# Redesigning a minibinder for tRNA-specific adenosine deaminase

The target is tRNA-specific adenosine deaminase from Microbacterium.

Target sequence: MNDHDLSSLTVSRAMDNVREGGKPFACLIVKDGEIVVEAVNHVAQEGDPTAHAEIRAIRAAAEKGISDLSGYDMFVTAYPCPMCLGAVYYAQPDRLVFAVTREEEGEHYEDGNRLMSLATFYDEYTKPIDERTLSAQQIRVDAATAPFEEWTAKHGD

Starting binder: SMPYAPDVEAIARRTQRFMETGGGGGEGALAQMEALLEEAESLLREQKADAAAADDDPAERKERKELIAETMYSILKLLELIIKARQ

Predicted starting complex, target first:
Amino acid sequence: MNDHDLSSLTVSRAMDNVREGGKPFACLIVKDGEIVVEAVNHVAQEGDPTAHAEIRAIRAAAEKGISDLSGYDMFVTAYPCPMCLGAVYYAQPDRLVFAVTREEEGEHYEDGNRLMSLATFYDEYTKPIDERTLSAQQIRVDAATAPFEEWTAKHGD
Amino acid sequence: SMPYAPDVEAIARRTQRFMETGGGGGEGALAQMEALLEEAESLLREQKADAAAADDDPAERKERKELIAETMYSILKLLELIIKARQ
Repeated sequence: MNDHDLSSLTVSRAMDNVREGGKPFACLIVKDGEIVVEAVNHVAQEGDPTAHAEIRAIRAAAEKGISDLSGYDMFVTAYPCPMCLGAVYYAQPDRLVFAVTREEEGEHYEDGNRLMSLATFYDEYTKPIDERTLSAQQIRVDAATAPFEEWTAKHGD
Repeated sequence: SMPYAPDVEAIARRTQRFMETGGGGGEGALAQMEALLEEAESLLREQKADAAAADDDPAERKERKELIAETMYSILKLLELIIKARQ
């Protein structure tokens, strides 16, 4: 299958999920034009706010023994949210292919919560910690770096 | 311009028939699905042009959007079946 076919199938899976009561998102993991994993968003179905299509796809690949996506491409309905983009970077695919931009998605679909909206996803993450909507506080502890020092001494990581 | 509902329904019904048979698997079935896809894409262009030129009646706008969504669904399913048939 070529890229256009794979992108069309990704959109078709997202539409199937909508018809089944789910959110309009899908992800395919592809090697050499062959689909290895298909996943859709299960946030509505499972009540898990992290059950995005990308997260579920990466986890499904890991269950098949594929934890490094080098040599694979990821096809997604829309450009990922910051959570999913971070997960994609950890998975290390060769390419991310998306059908819909964040702007196009925002014209037809609304999602978010009290801390973040579709329109402000990436902006929130660029802010200094003390300027974010999420309240965050550092509490300093003596020897707080010890777990990291112990790990590195034992593993060289 | 004509109501699109019968055309949308006819395309949806023919698409459903292919979905139930898995695209028939034959050379003739692929060509029939490709022809149906062209019909659906042509209808979608007409529906979008009509929606862009239409009046502001909220009920009519909603009906147009729903009919457009059904035509888009048929297109996506035909593309899936055509892709599978070409494998």

Every structure and every effect on binding described here comes from computation, not experiment.

## 1. A69->V

What does A69->V do, where the binder's third helix grazes target R19? The modelled interface improves. Valine lightly touches target M15 as well as R19, so its extra nonpolar bulk probably fills space at the edge of the site. This variant becomes the template, the best design so far and the basis for further mutations.

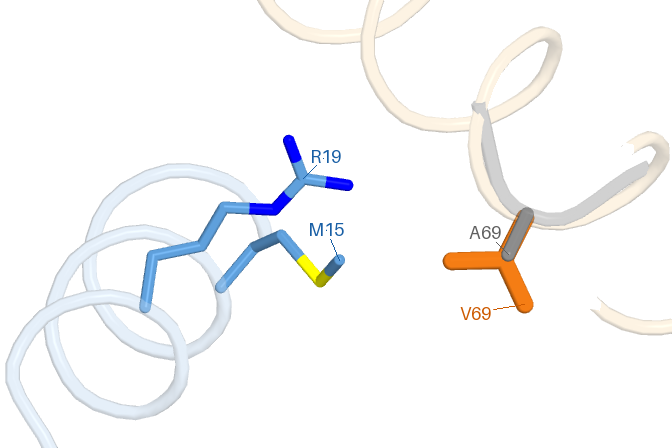
A69->V beside target M15 and R19, with the old side chain gray, the new one orange and target residues blue. Only one of the repeated predictions is pictured each time, with dashes for its possible hydrogen bonds; the text goes by what most predictions agree on, which may be fewer bonds.

## 2. Y73->L + L76->I

On the same helix, Y73 rests against target M15 and R19, and L76 against target V11, S12 and M15. What follows from Y73->L + L76->I? The modelled interaction gets much weaker, and no reliable bound arrangement emerges. Both replacements are hydrophobic, which suggests that shape matters too, though their effects cannot be separated.

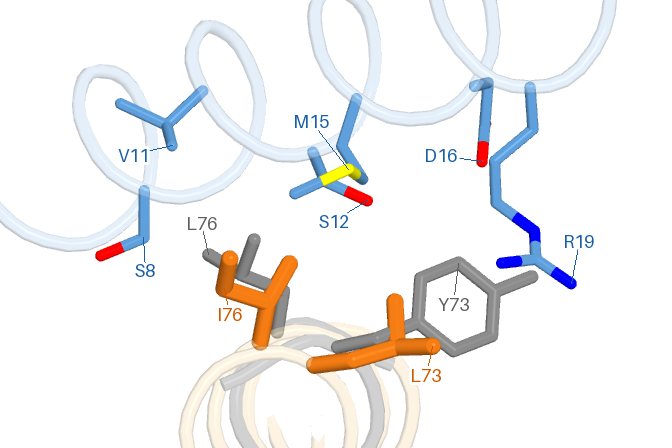
Y73->L + L76->I near target V11, S12, M15 and R19.

## 3. Y73->I

How does Y73->I alone fare, replacing the ring that lies against target M15 and R19? The modelled interface deteriorates. Isoleucine keeps M15 but loses R19, while binder E70 loses its salt bridge to R19 and binder L76 its contact with target S12. The broad ring may hold the arginine in place for pairing with E70.

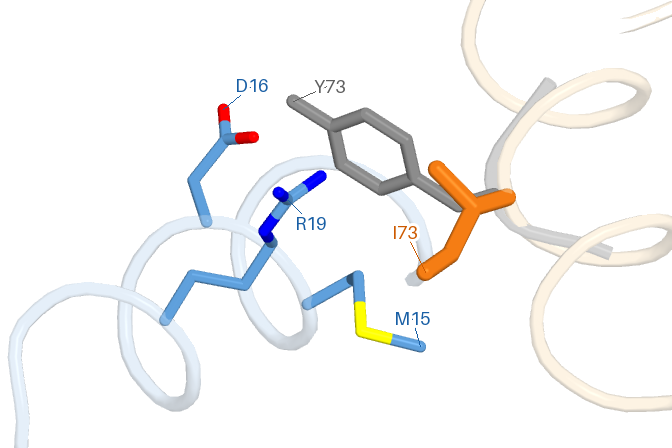
Y73->I with target M15, D16 and R19.

## 4. E70->G + I83->V

Binder E70 pairs with target R19, while I83, farther along the helix, sits against target M1, D5 and L9. What does E70->G + I83->V bring? A weaker modelled interaction. Glycine cannot form the salt bridge, and the shorter valine no longer reaches L9. Either loss could be responsible.

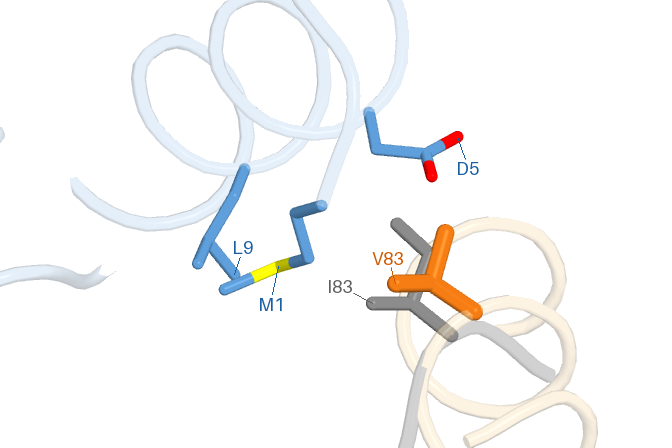
I83->V with target M1, D5 and L9.

## 5. L76->K

What happens with L76->K, at the leucine nestled against target V11, S12 and M15? The modelled interface deteriorates sharply, leaving the binder without a dependable placement. Burying a charge against this largely nonpolar patch is probably too costly.

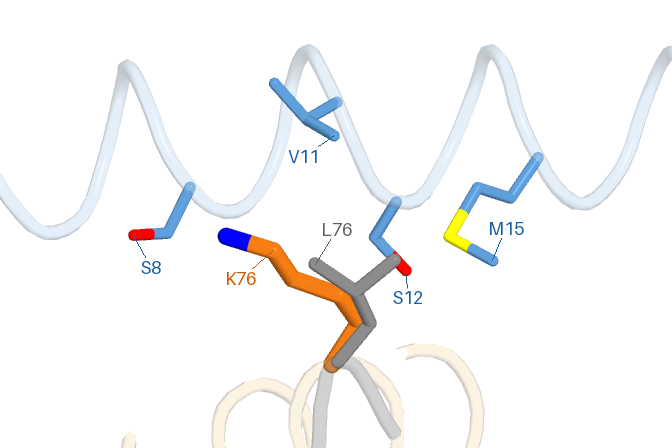
L76->K with target S8, V11, S12 and M15.

## 6. E80->D

Binder E80 touches target L9, hydrogen-bonds to S12 and forms a salt bridge with R13, close to the like-charged target D16. What does shortening it with E80->D do? The modelled interaction gets stronger. Aspartate keeps these contacts, and binder K77 gains a hydrogen bond to target S12. The shorter acid may seat the polar network better with less flexibility to give up. D80 joins V69 in the template.

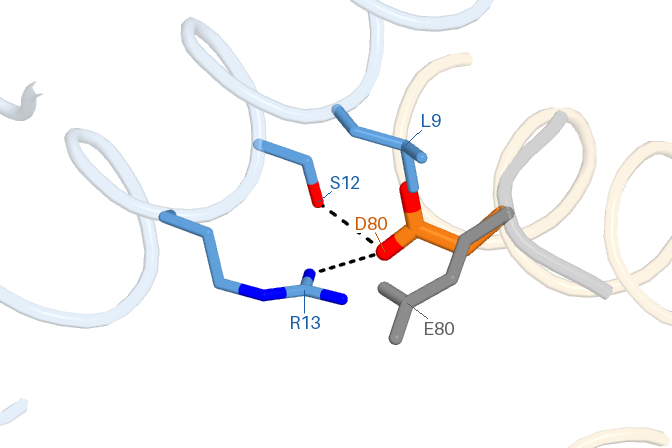
E80->D with target L9, S12 and R13.

## 7. A35->S + D80->E

What comes of A35->S + D80->E, changing a second-helix residue with no lasting target contact and the acid facing target L9, S12 and R13? The modelled interface deteriorates. S35 makes no lasting contact either, and E80 has the same partners as D80. Since variant 6 compared the two acids directly, the return to glutamate is the likelier cause.

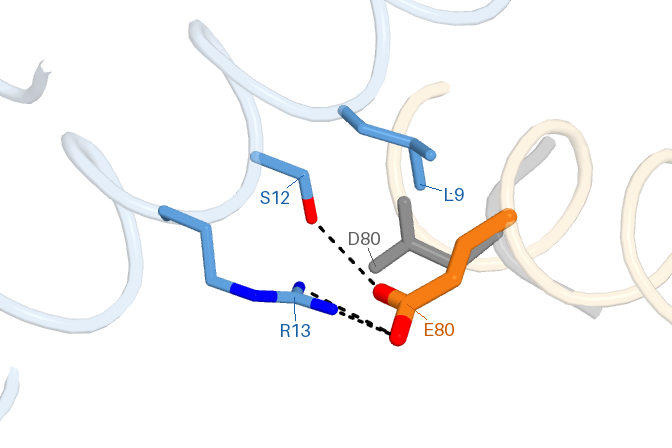
D80->E with target L9, S12 and R13.

## 8. L76->N

How does L76->N, a neutral polar substitution, suit the spot against target V11, S12 and M15? The modelled interaction becomes far weaker. Asparagine retains only S12, losing both hydrophobic partners. Even without a charge, a polar group seems a poor cover for this patch.

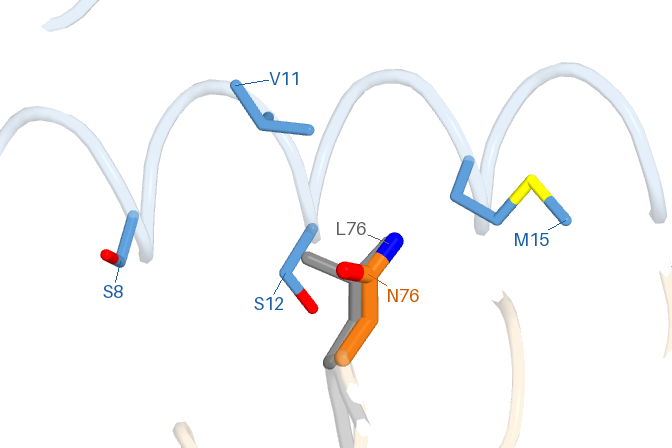
L76->N with target S8, V11, S12 and M15.

## 9. R45->E

Binder R45, on the second helix, has no persistent contact with the target. Does reversing its charge with R45->E matter? The modelled interface is essentially unchanged. Glutamate also stays clear of the target, which probably explains the indifference. The template keeps R45.

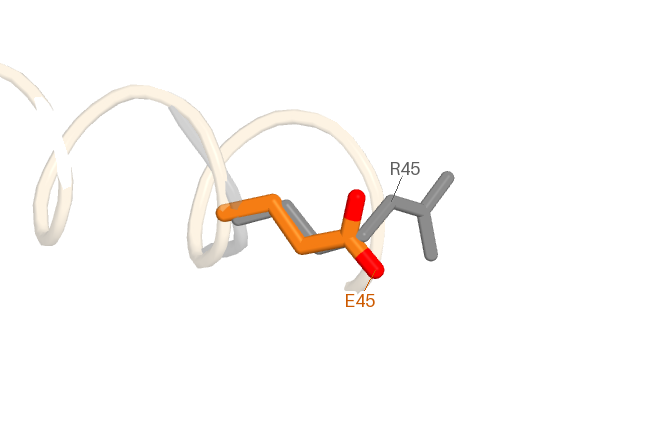
R45->E, with no target residue near enough to be drawn.

## 10. D80->V

What does D80->V do, where the acid touches target L9 and bonds with S12 and R13? The modelled interface deteriorates greatly. Valine still meets L9 but makes neither polar bond, and binder K77 loses its hydrogen bond to S12. Nonpolar contact apparently cannot replace that network.

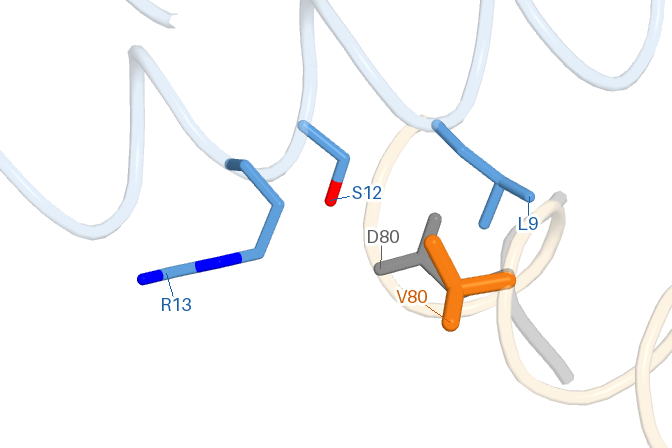
D80->V with target L9, S12 and R13.

## 11. L76->E

What about L76->E, which sets an acid where leucine meets target V11, S12 and M15? The modelled interaction gets much weaker, and the binder's position becomes uncertain. Together with lysine and asparagine, this suggests that the patch disfavors polar side chains whatever their charge.

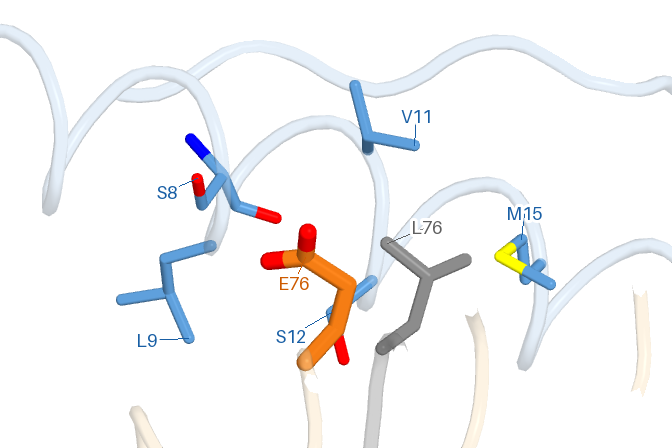
L76->E with target S8, L9, V11, S12 and M15.

## 12. E70->D + D80->F

Binder E70 and D80 form salt bridges with target R19 and R13, respectively. How does E70->D + D80->F turn out? The modelled interface deteriorates severely, with no trustworthy complex predicted. Phenylalanine removes the charge facing R13 and adds bulk, while the shorter D70 might fall short of R19. The share of each is unknown.

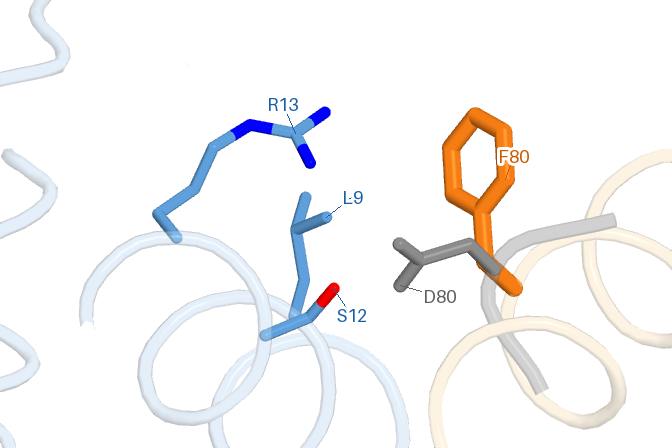
D80->F with target L9, S12 and R13.

## 13. Y73->G

What is the effect of Y73->G, which removes the side chain lying on target M15 and R19? A far weaker modelled interaction results, without a well-defined binding position. Glycine offers none of the packing that isoleucine partly preserved, and it may also loosen the helix.

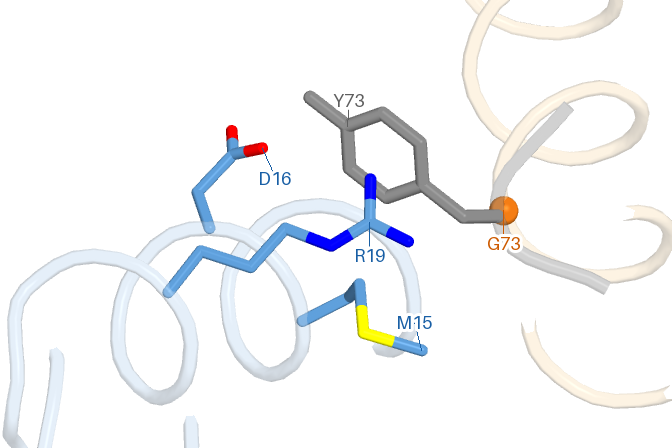
Y73->G with target M15, D16 and R19.

## 14. L79->M + Q87->N

Binder L79, on the third helix, brushes target S8, and the terminal Q87 brushes target M1. What does L79->M + Q87->N change? The modelled interface improves. M79 still only skims S8, while N87 lightly touches target D5 as well as M1. Such faint contacts do not explain the gain or show which mutation provides it. Both enter the template.

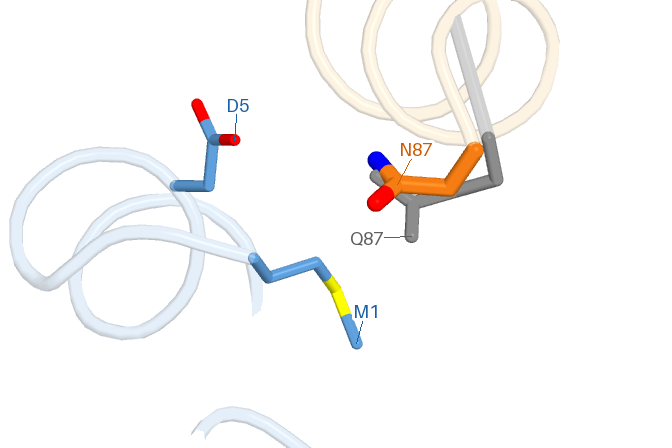
Q87->N with target M1 and D5.

## 15. L76->M + M79->Q

What happens under L76->M + M79->Q, with L76 set against target V11, S12 and M15, and M79 just reaching target S8? The modelled interaction gets markedly weaker. Yet M76 keeps leucine's partners, and Q79 gains a hydrogen bond to S8. The contacts do not account for the drop, and neither mutation can be singled out.

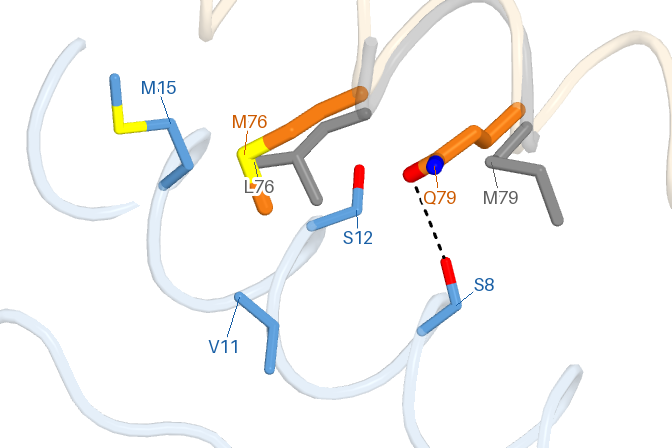
L76->M + M79->Q with target S8, V11, S12 and M15.

## 16. I83->H

Binder I83 lies against target M1, D5 and L9. How does I83->H fare there? The modelled interface deteriorates substantially. Histidine keeps M1 and hydrogen-bonds to D5, but both it and binder D80 lose contact with L9. The new bond seems too little to repay the lost hydrophobic packing.

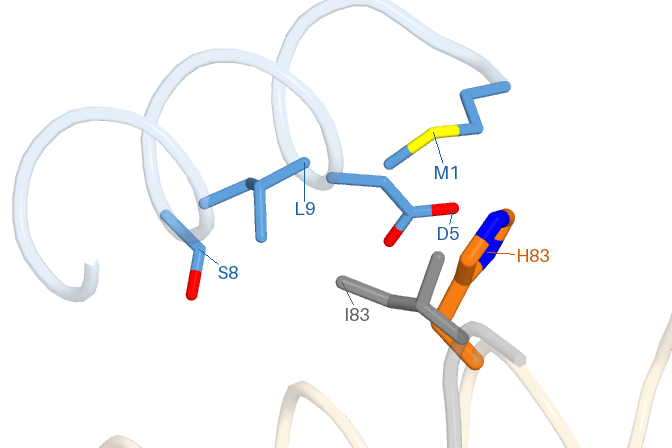
I83->H with target M1, D5, S8 and L9.

## 17. D80->H

What does D80->H do to the position that touches target L9 and bonds with S12 and R13? The modelled interaction weakens drastically. Histidine retains only L9, and binder K77 again loses its hydrogen bond to S12. Polarity alone appears insufficient where a carboxylate can pair with arginine.

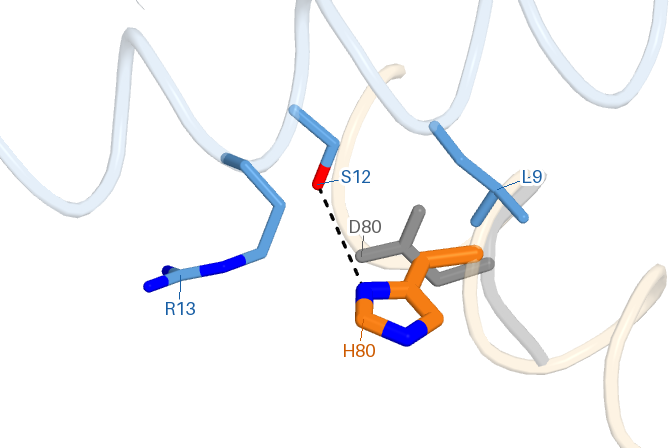
D80->H with target L9, S12 and R13.

## 18. M79->R + D80->E

What results from M79->R + D80->E, at the light contact with target S8 and the acid facing target L9, S12 and R13? The modelled interface deteriorates. R79 merely grazes S8. E80 keeps aspartate's partners but lies near the like-charged target D16, and binder K77 loses its hydrogen bond to S12. This fits the earlier preference for aspartate, although R79 may contribute.

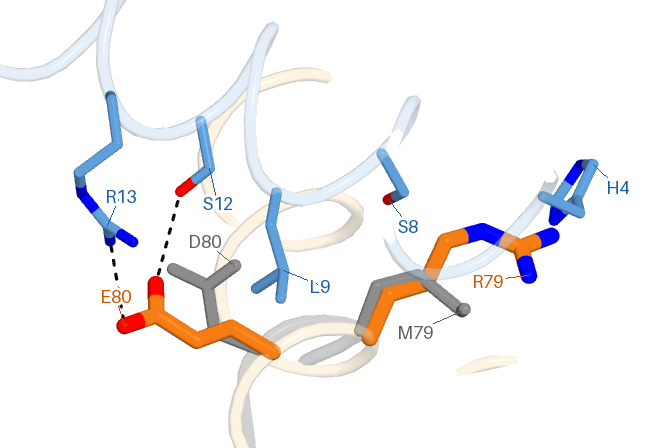
M79->R + D80->E with target S8, L9, S12 and R13.

## The resulting design

Variant 14 is the best overall, carrying A69->V + L79->M + E80->D + Q87->N. Its modelled interaction is much stronger than the starting binder's, and the interface is predicted with confidence.

Final binder: SMPYAPDVEAIARRTQRFMETGGGGGEGALAQMEALLEEAESLLREQKADAAAADDDPAERKERKELIVETMYSILKLMDLIIKARN

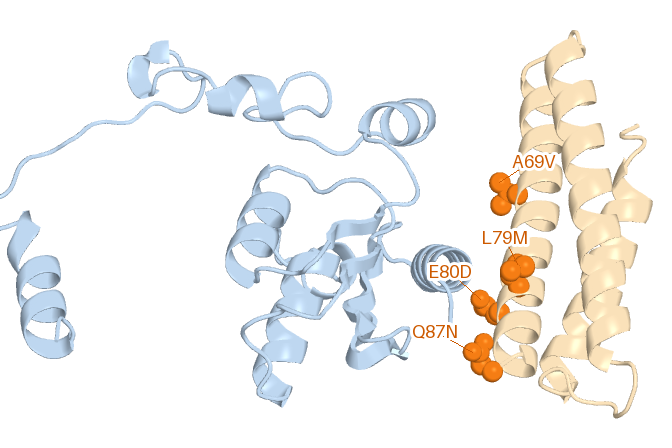
The whole final complex, with the target pale blue, the binder pale orange and side chains that differ from the start as orange spheres.

## What this target wants

The predictions favor one binder helix laid along the target's N-terminal stretch, from M1 to R19. Hydrophobic packing comes from tyrosine at binder position 73 against target M15 and R19, leucine at 76 against V11, S12 and M15, and isoleucine at 83 against M1, D5 and L9.

For the polar contacts, they favor a short acid at binder position 80, with aspartate ahead of glutamate, to engage target S12 and R13. Binder K77 bonds with target S12 and D16, and binder E70 pairs with target R19, though neither was varied alone. At the edges, valine beats alanine at 69, and M79 and N87 are supported only as a pair.

The predictions argue against polar or charged residues at 76, replacing the ring at 73 with isoleucine or glycine, removing the acid at 80, and trading the packing at 83 for a hydrogen bond.